# Designing a nanobody against a DUF6972 domain-containing protein

The target, a bacterial DUF6972 domain-containing protein: MSGISRQITLDYRHVAKHLQDTPQMQRLLNRGIAAHVFKDEATMNRVAQAIIENGEFTGIIREYERYGMFFDEPVGYRISPDGSRIPLYYGEIKVNAHDQYHVIPRTRPSEE

The starting nanobody, numbered sequentially rather than by an antibody scheme: EVQLVESGGGLVQAGGSLRLSCVASGITIRYAQLAWYRQPPGNERDWVATIYEGWTWYADSVKGRFTVSRDNAKNTLYLQMNSLEPEDTATYYCWDVENDIWGQGTLVTVSS

In silico complex, binder last:
Amino acid sequence: MSGISRQITLDYRHVAKHLQDTPQMQRLLNRGIAAHVFKDEATMNRVAQAIIENGEFTGIIREYERYGMFFDEPVGYRISPDGSRIPLYYGEIKVNAHDQYHVIPRTRPSEE
Amino acid sequence: EVQLVESGGGLVQAGGSLRLSCVASGITIRYAQLAWYRQPPGNERDWVATIYEGWTWYADSVKGRFTVSRDNAKNTLYLQMNSLEPEDTATYYCWDVENDIWGQGTLVTVSS
Repeated sequence: MSGISRQITLDYRHVAKHLQDTPQMQRLLNRGIAAHVFKDEATMNRVAQAIIENGEFTGIIREYERYGMFFDEPVGYRISPDGSRIPLYYGEIKVNAHDQYHVIPRTRPSEE
Repeated sequence: EVQLVESGGGLVQAGGSLRLSCVASGITIRYAQLAWYRQPPGNERDWVATIYEGWTWYADSVKGRFTVSRDNAKNTLYLQMNSLEPEDTATYYCWDVENDIWGQGTLVTVSS
């Protein structure tokens, strides 16, 4: 695992939709869209830091560099519009052209 | 590039059935969050159904009558519409949630 060797900064615009019980999460559910959310902000920060240190580059999709890693325990949930949830074990950082990042819990790495 | 192309729309009598298709390229639909939306004449787009991995979700107005499914080998999303009602008249779109890509739409007209 190689991690991310350059300085990157958190893109706050994407934080709330990836945390449980936010208005941003609820807007996704109201539109019939499953939400990918971390257990809490502490988990989000821990996952982001782990990926920065040890994550694997998985490619560039739609202008974002992608880095990620699997975790031994769930880091978050996919919450469906009906309220059901499944555990998520993969964290992914997306880095835009301005070296801003956000982190998303997922089942597996993003694909083209 | 990601592309979505809907087909299968047409004119059908109330109580009838249609199957819509959405052929995807540039993504592997097995892992994608994909949704069907519809836009009735003169109205805004409404959510119809979502499929994500092994889970499906439906709007209350279509539950029990519509079934979303996919064929991973053909990279194609389907919407089976049964017991059609005039209120189902709309242009139907498929949507790739992560990439924010919409198809061109296919018109369904249900006559009484």

Every structure and outcome here is a computed prediction, and none rests on a binding measurement.

## 1. Y52D

Does Y52D, in the binder's CDR2, reduce binding to the target? No, it is predicted to increase it.

The binder's Y52 lies against target A34, H36 and R78 and hydrogen bonds to H36. D52 keeps that bond and adds a salt bridge and a backbone hydrogen bond with R78, while the binder's W57 picks up contact with A34. An acid probably suits this spot because it serves both the histidine and the positive arginine. This mutant becomes the parent, the best design so far, on which further replacements are made.

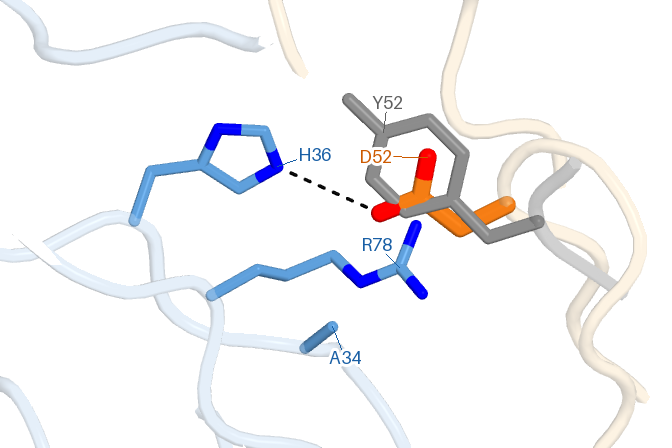
Y52D beside target A34, H36 and R78, with the old side chain gray, the new one orange and target residues blue. These views use one predicted model apiece and draw its polar contacts as dashes; the description keeps to bonds found in a majority of the models.

## 2. E53W and G54D

Do E53W and G54D, both in CDR2, give the target a stronger partner than the parent? Yes, a stronger one in the prediction.

The binder's E53 forms a salt bridge with target R78 and a hydrogen bond with T107. W53 gives up both and rests its ring against T107. Neither G54 nor D54 makes a lasting contact here, but the binder's T28 gains a backbone-to-backbone hydrogen bond with target E111. The gain cannot be assigned to either replacement alone, and both carry forward.

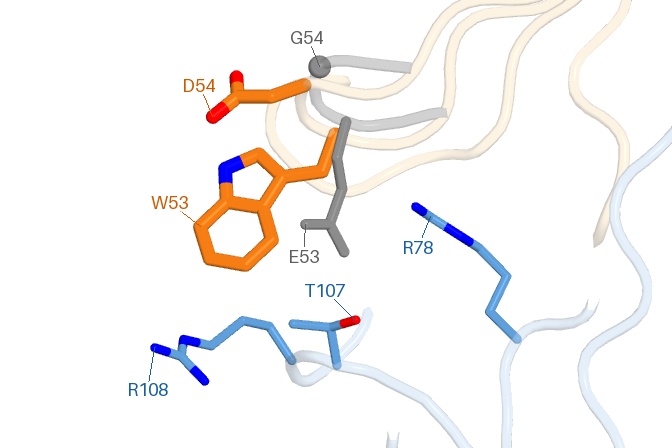
E53W and G54D with target R78, T107 and R108.

## 3. W55F and V97L

Would the mutant with W55F in CDR2 and V97L in CDR3 outcompete the parent for the target? No, it is predicted to lose badly.

In the parent, W55 covers target R78, S80 and P81, and V97 sits against target I33. The mutant has no reliable modelled position on the target. Both replacements stay hydrophobic, so shape may be the trouble, but their effects cannot be separated. The parent stays.

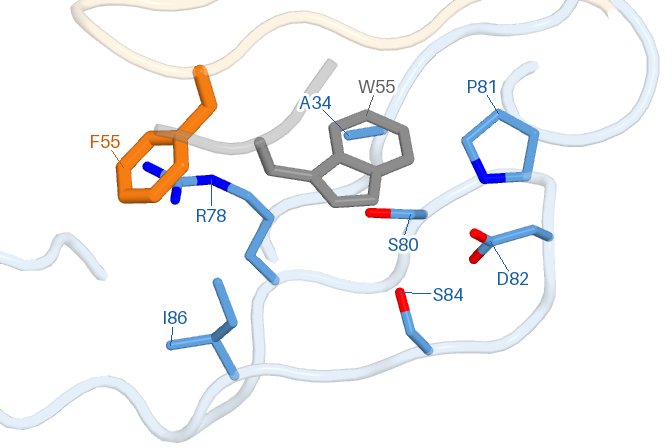
W55F near target R78, S80, P81 and neighboring residues.

## 4. T28R and W57Y

Do T28R in CDR1 and W57Y in CDR2 reduce binding? Yes, the predicted reduction is large.

The parent's T28 pairs backbones with target E111 and hydrogen bonds to the backbone of E112, while its W57 lies across target G32, P81 and D82. Arginine might seem a match for the two glutamates, and tyrosine is still aromatic, yet the complex can no longer be modelled with confidence. Either replacement could be responsible, and neither is kept.

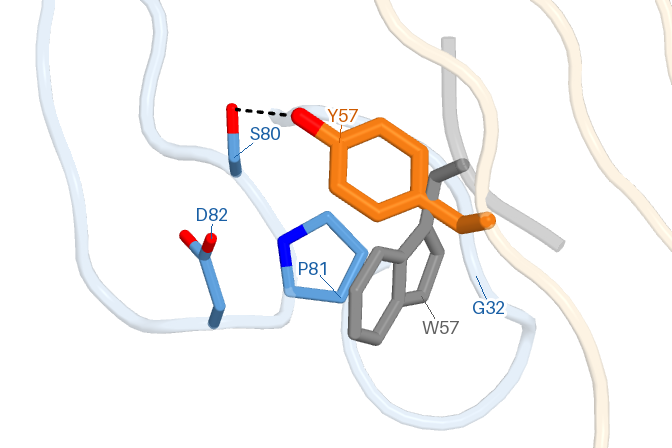
W57Y with target G32, S80, P81 and D82.

## 5. Y31F and W57Y

Does pairing Y31F in CDR1 with W57Y give the target a stronger partner? No, the prediction is for a far weaker one.

The parent's Y31 rests against target R108, and phenylalanine removes only its hydroxyl. Tyrosine at 57 offers target G32, P81 and D82 a smaller ring system. No dependable arrangement emerges, and the parent is retained. W57Y is shared with the previous mutant, which raises suspicion without isolating it.

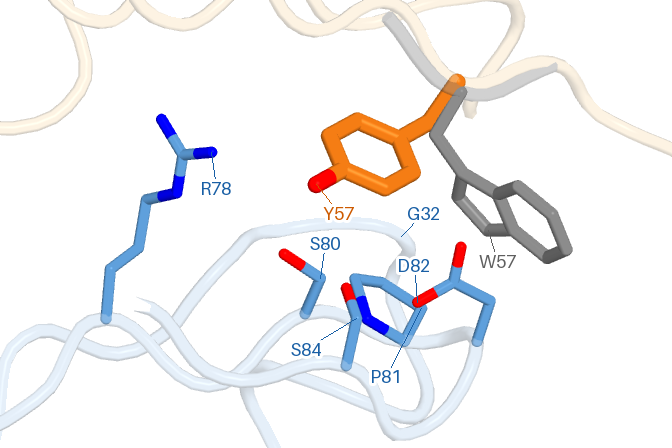
W57Y laid onto the parent's pose, near target G32, P81, D82 and neighboring residues.

## 6. G26R and W57V

Would the mutant with G26R in CDR1 and W57V outcompete the parent? No, it is expected to fall far behind.

The binder's G26 only grazes target E112. Arginine there offers an opposite charge, while valine at 57 removes most of the surface that meets target G32, P81 and D82. How this mutant would sit is uncertain, so neither replacement can be judged separately. Both are dropped.

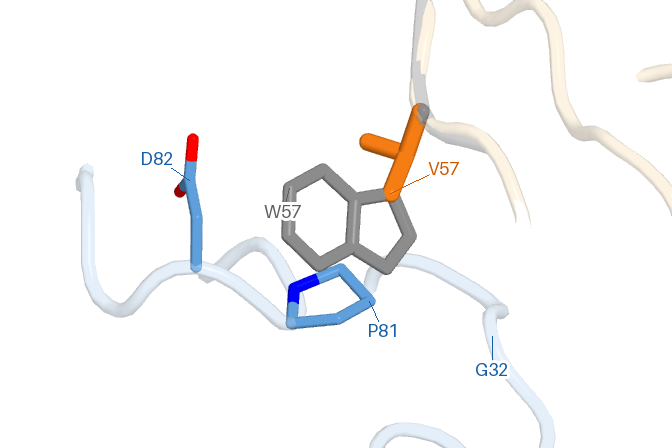
W57V laid onto the parent's pose, with target G32, P81 and D82.

## 7. A32K

Does A32K, in CDR1, reduce binding? Yes, predicted binding drops sharply.

Neither the binder's A32 nor K32 holds a contact with the target, yet the mutant docks differently. Contacts at this position do not explain the loss. A long, charged side chain may disturb the loop that presents the binder's Y31 and Q33. Alanine stays.

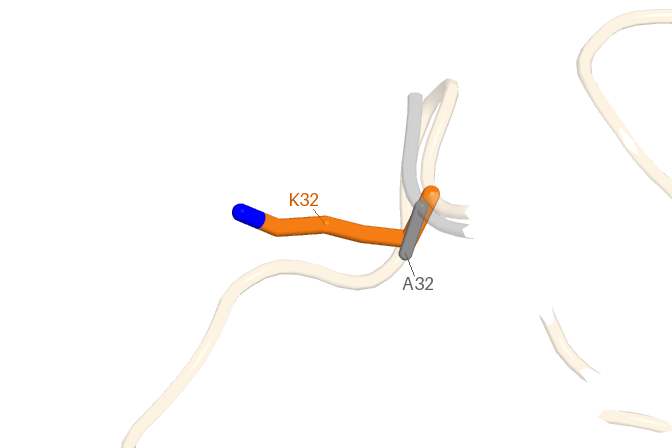
A32K, with the old binder laid onto the new pose and no target residue close enough to draw.

## 8. G26D

Does G26D give the target a stronger partner than the parent? No, a weaker one is predicted.

The faint contact between the binder's G26 and target E112 disappears, and D26 finds no substitute. An acid may be unwelcome near the target's acidic end, or the loop may need glycine's backbone freedom. The parent keeps G26.

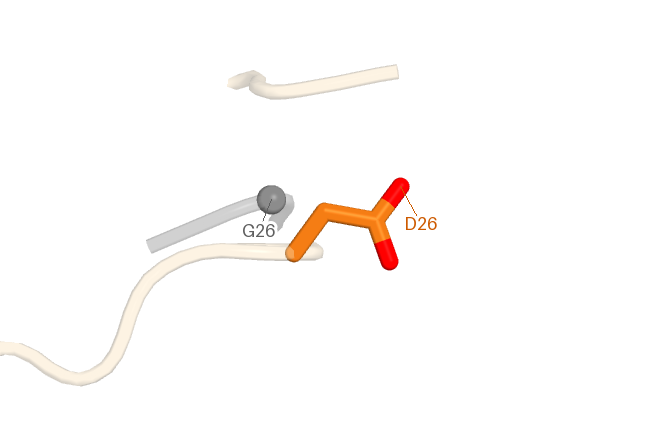
G26D, with no target residue close enough to draw.

## 9. Y31N and W57L

Would the Y31N and W57L mutant outcompete the parent? No, in the prediction it loses by a wide margin.

Two aromatic contacts change together: the binder's Y31 against target R108, and its W57 against target G32, P81 and D82. Asparagine is small and polar, and leucine lacks a flat face. Lost packing is a plausible cause, although the modelled complex is too uncertain to show it. The parent is unchanged.

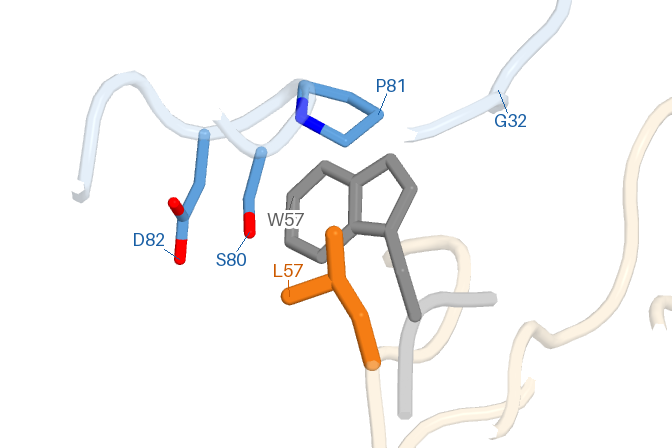
W57L with target G32, S80, P81 and D82.

## 10. T28N and D100S

Do T28N in CDR1 and D100S in CDR3 reduce binding? Yes, they are predicted to reduce it greatly.

The parent's T28 holds target E111 and E112, and its D100 makes a backbone hydrogen bond to target R62. Backbone bonds could in principle survive both replacements, but side chains also influence loop shape. The mutant cannot be placed reliably, the cause remains open, and both replacements are discarded.

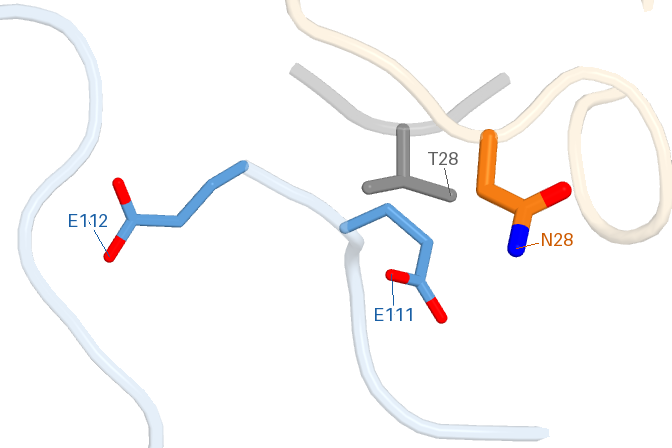
T28N with target E111 and E112.

## 11. G26N and Y31R

Do G26N and Y31R, both in CDR1, give the target a stronger partner? No, a much weaker one is expected.

Asparagine takes away the flexibility of the binder's G26, near target E112. Arginine at 31 puts a positive charge where tyrosine lies against target R108. Repulsion is a reasonable guess, but without a trustworthy structure or a test of Y31R alone it remains a guess. The parent stays.

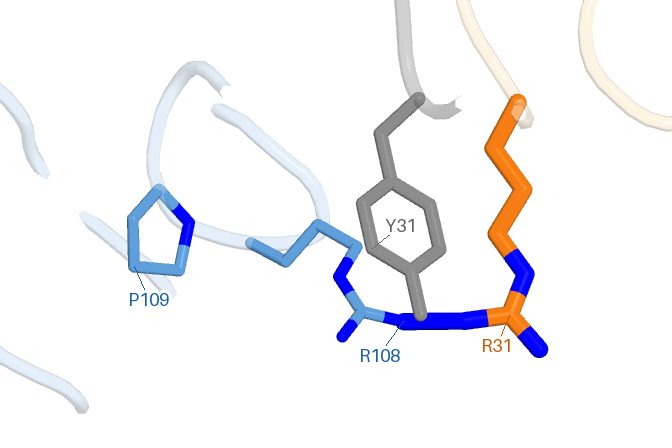
Y31R with target R108 and P109.

## 12. N99D

Would the mutant with N99D, in CDR3, outcompete the parent? No, it is predicted to lose heavily.

The binder's N99 hydrogen bonds to target R66 and, through a backbone bond, to R62. An acid looks attractive near arginines, yet no convincing complex is modelled, and the contacts do not explain why. Perhaps the amide's hydrogen bond donor matters, or a third acid between the binder's E98 and D100 unsettles the loop. N99 remains.

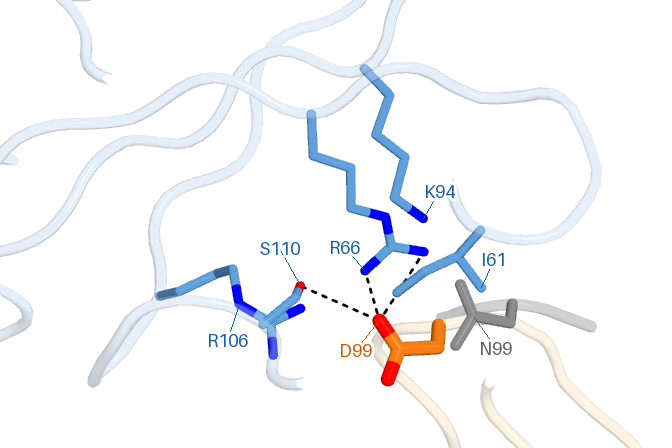
N99D with target I61, R66, K94, R106 and S110.

## 13. W57L

Does W57L on its own reduce binding? Yes, the computed loss is large.

With only this replacement, the binder no longer has a well-defined position on the target. Tryptophan's broad face probably covers target G32, P81 and D82 in a way that smaller side chains cannot. That reading also fits the mutants with tyrosine or valine here, though each carried a second replacement. W57 is kept.

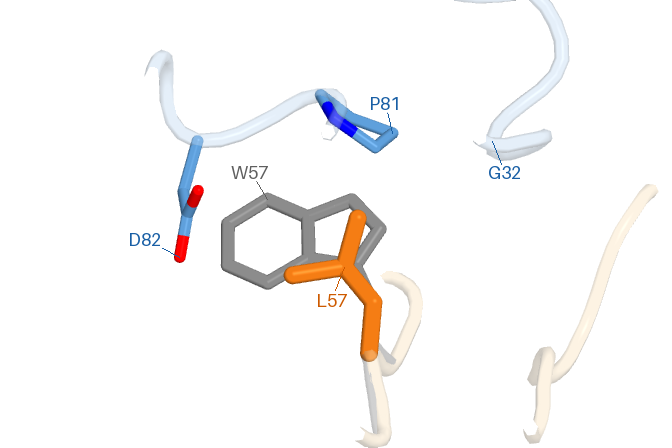
W57L laid onto the parent's pose, with target G32, P81 and D82.

## 14. Q33M

Does Q33M, in CDR1, give the target a stronger partner? No, a far weaker one is predicted.

The binder's Q33 lies against target A34 and hydrogen bonds to its backbone. Methionine has a similar length but no amide to make that bond. The mutant's placement becomes unreliable, suggesting that the bond helps anchor the binder. The parent keeps Q33.

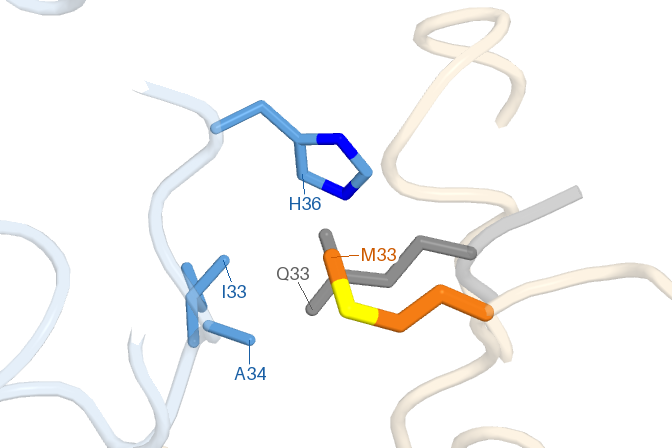
Q33M with target I33, A34 and H36.

## 15. W55A

Would the W55A mutant outcompete the parent? Yes, by the prediction it plausibly would.

The binder's W55 spreads over target R78, S80 and P81, whereas A55 only brushes R78. Lost contact does not explain a gain, though a small side chain may let CDR2 settle more comfortably. Evidently this tryptophan is dispensable, unlike the one two positions along. W55A joins the parent.

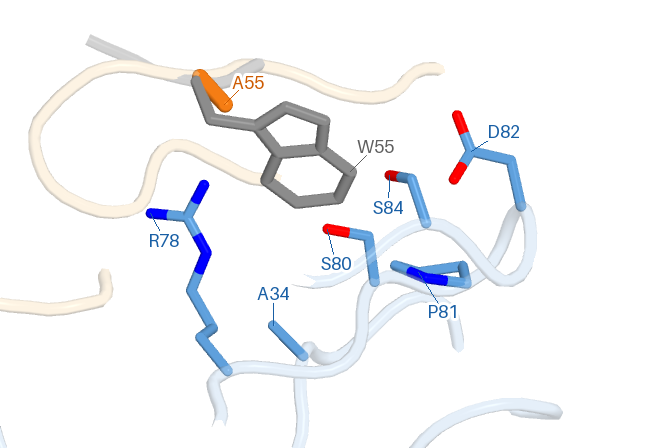
W55A near target R78, S80, P81 and neighboring residues.

## 16. A35Y

Does A35Y, at the end of CDR1, reduce binding? Yes, a steep fall is predicted.

The binder's A35 is just within reach of target I33, which also meets the binder's W95 and V97. Tyrosine probably overfills this space, although the mutant gives no dependable structure in which to check. A35 stays.

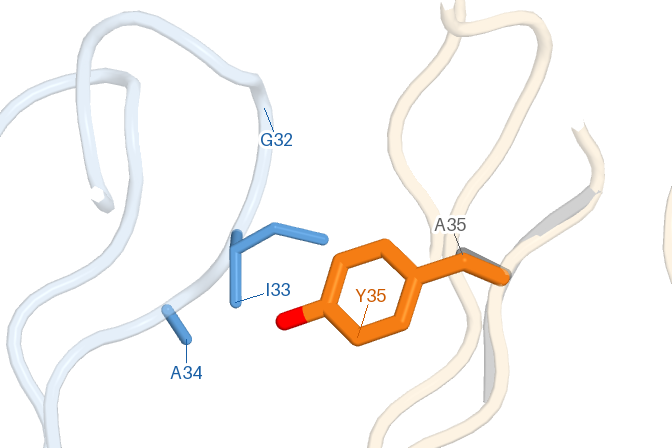
A35Y laid onto the parent's pose, with target G32, I33 and A34.

## 17. Y31F

Does Y31F alone give the target a stronger partner than the parent? No, an equivalent one in the prediction.

The binder's F31 rests against target R108 just as Y31 does, so the hydroxyl seems to add little. This points further toward W57Y as the problem in mutant 5, although the parent has since gained W55A. With no advantage from the replacement, Y31 is retained.

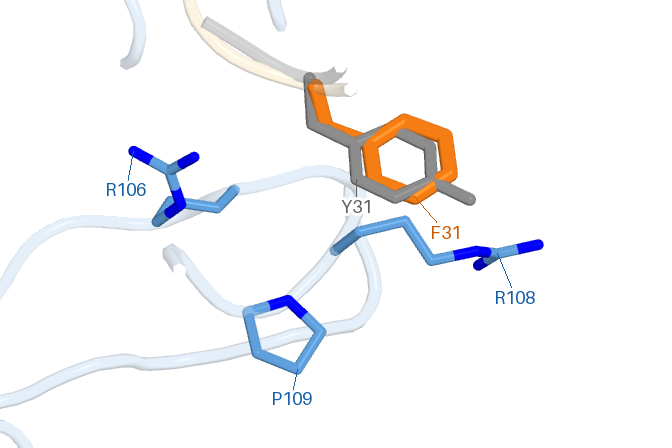
Y31F with target R106, R108 and P109.

## 18. I27F and T28S

Would the mutant with I27F and T28S, both in CDR1, outcompete the parent? Yes, it is predicted to come out ahead.

The binder's F27 meets target I61, as I27 does. S28 keeps the backbone pairing with target E111 and trades the hydrogen bond to E112 for another to E111. Elsewhere, the binder's R30 gains a salt bridge with E111, Y31 gains contact with it, and framework Y37 hydrogen bonds to the backbone of target R31. CDR1 seems to close more fully around E111, though neither replacement can take sole credit. Both enter the parent.

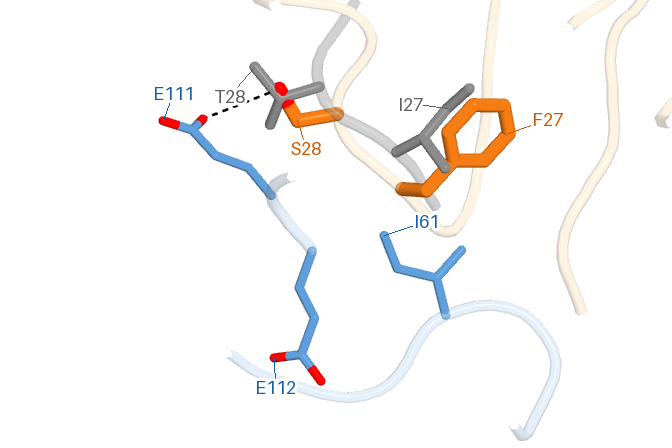
I27F and T28S with target I61, E111 and E112.

## 19. A35L and A55R

Do A35L in CDR1 and A55R in CDR2 reduce binding? Yes, the predicted reduction is severe.

The binder's L35 makes fuller contact with target I33 than alanine does. R55 hydrogen bonds to target S84 and touches I86, but brings its positive charge close to R78. Meanwhile, CDR1 loses the S28 backbone pairing and R30 salt bridge with target E111, and the Y31 backbone bond to target R106. Crowding, repulsion or both may shift the binder, so that local gains cost distant contacts. Neither replacement is kept.

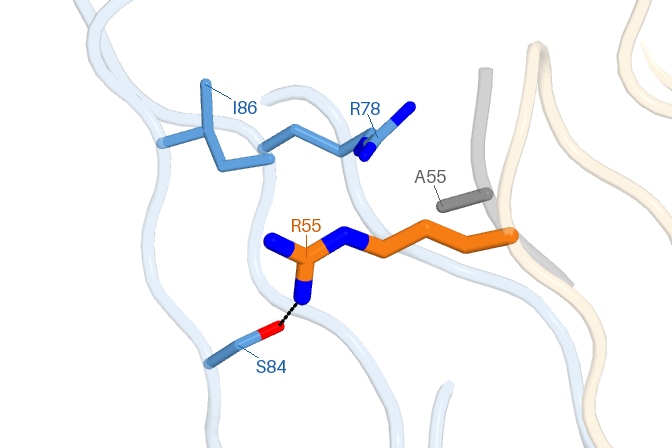
A55R with target R78, S84 and I86.

## What this target wants from a binder

The best design overall is mutant 18, carrying I27F, T28S, Y52D, E53W, G54D and W55A. It is predicted to bind far better than the starting nanobody, and its interface is modelled with confidence.

Its sequence: EVQLVESGGGLVQAGGSLRLSCVASGFSIRYAQLAWYRQPPGNERDWVATIDWDATWYADSVKGRFTVSRDNAKNTLYLQMNSLEPEDTATYYCWDVENDIWGQGTLVTVSS

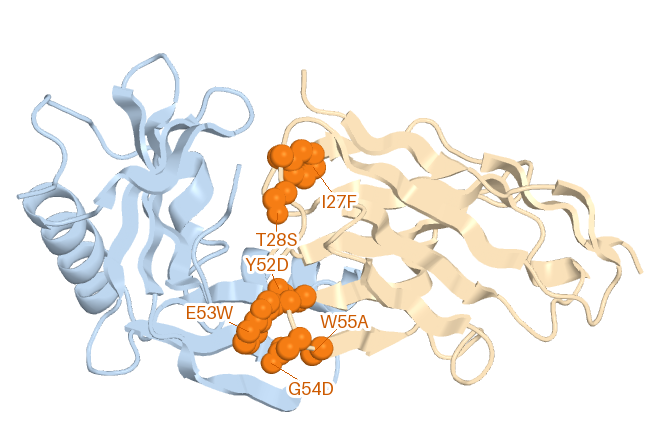
The final complex, with the target pale blue, the binder pale orange and side chains that differ from the start as orange spheres.

In CDR2, the predictions favor acid facing target R78. The binder's D52 forms a salt bridge there while bonding to H36, and D54 also pairs with R78 in the final model. W53 rests on target T107, and position 55 does best with alanine. Position 57 favors tryptophan, which ends up against target A34, R78, S80 and P81.

Around target R31 to A34, they favor backbone hydrogen bonds from the binder's Q33, Y37, W47 and T50, with hydrophobic W95 and V97 against I33 and a small residue at 35. In CDR1, the favored arrangement has F27 on target I61, S28 and R30 holding E111, and an aromatic ring at 31 against R108. In CDR3, E98 pairs with target R106, and the neutral amide of N99 bonds to R66.

The predictions argue against shrinking the binder's W57, removing the amides at 33 and 99, or placing lysine at 32, tyrosine at 35 or aspartate at 26. Arginine at 31 or 55, near the target's own arginines, also looks unfavorable, although each is tested only alongside another replacement.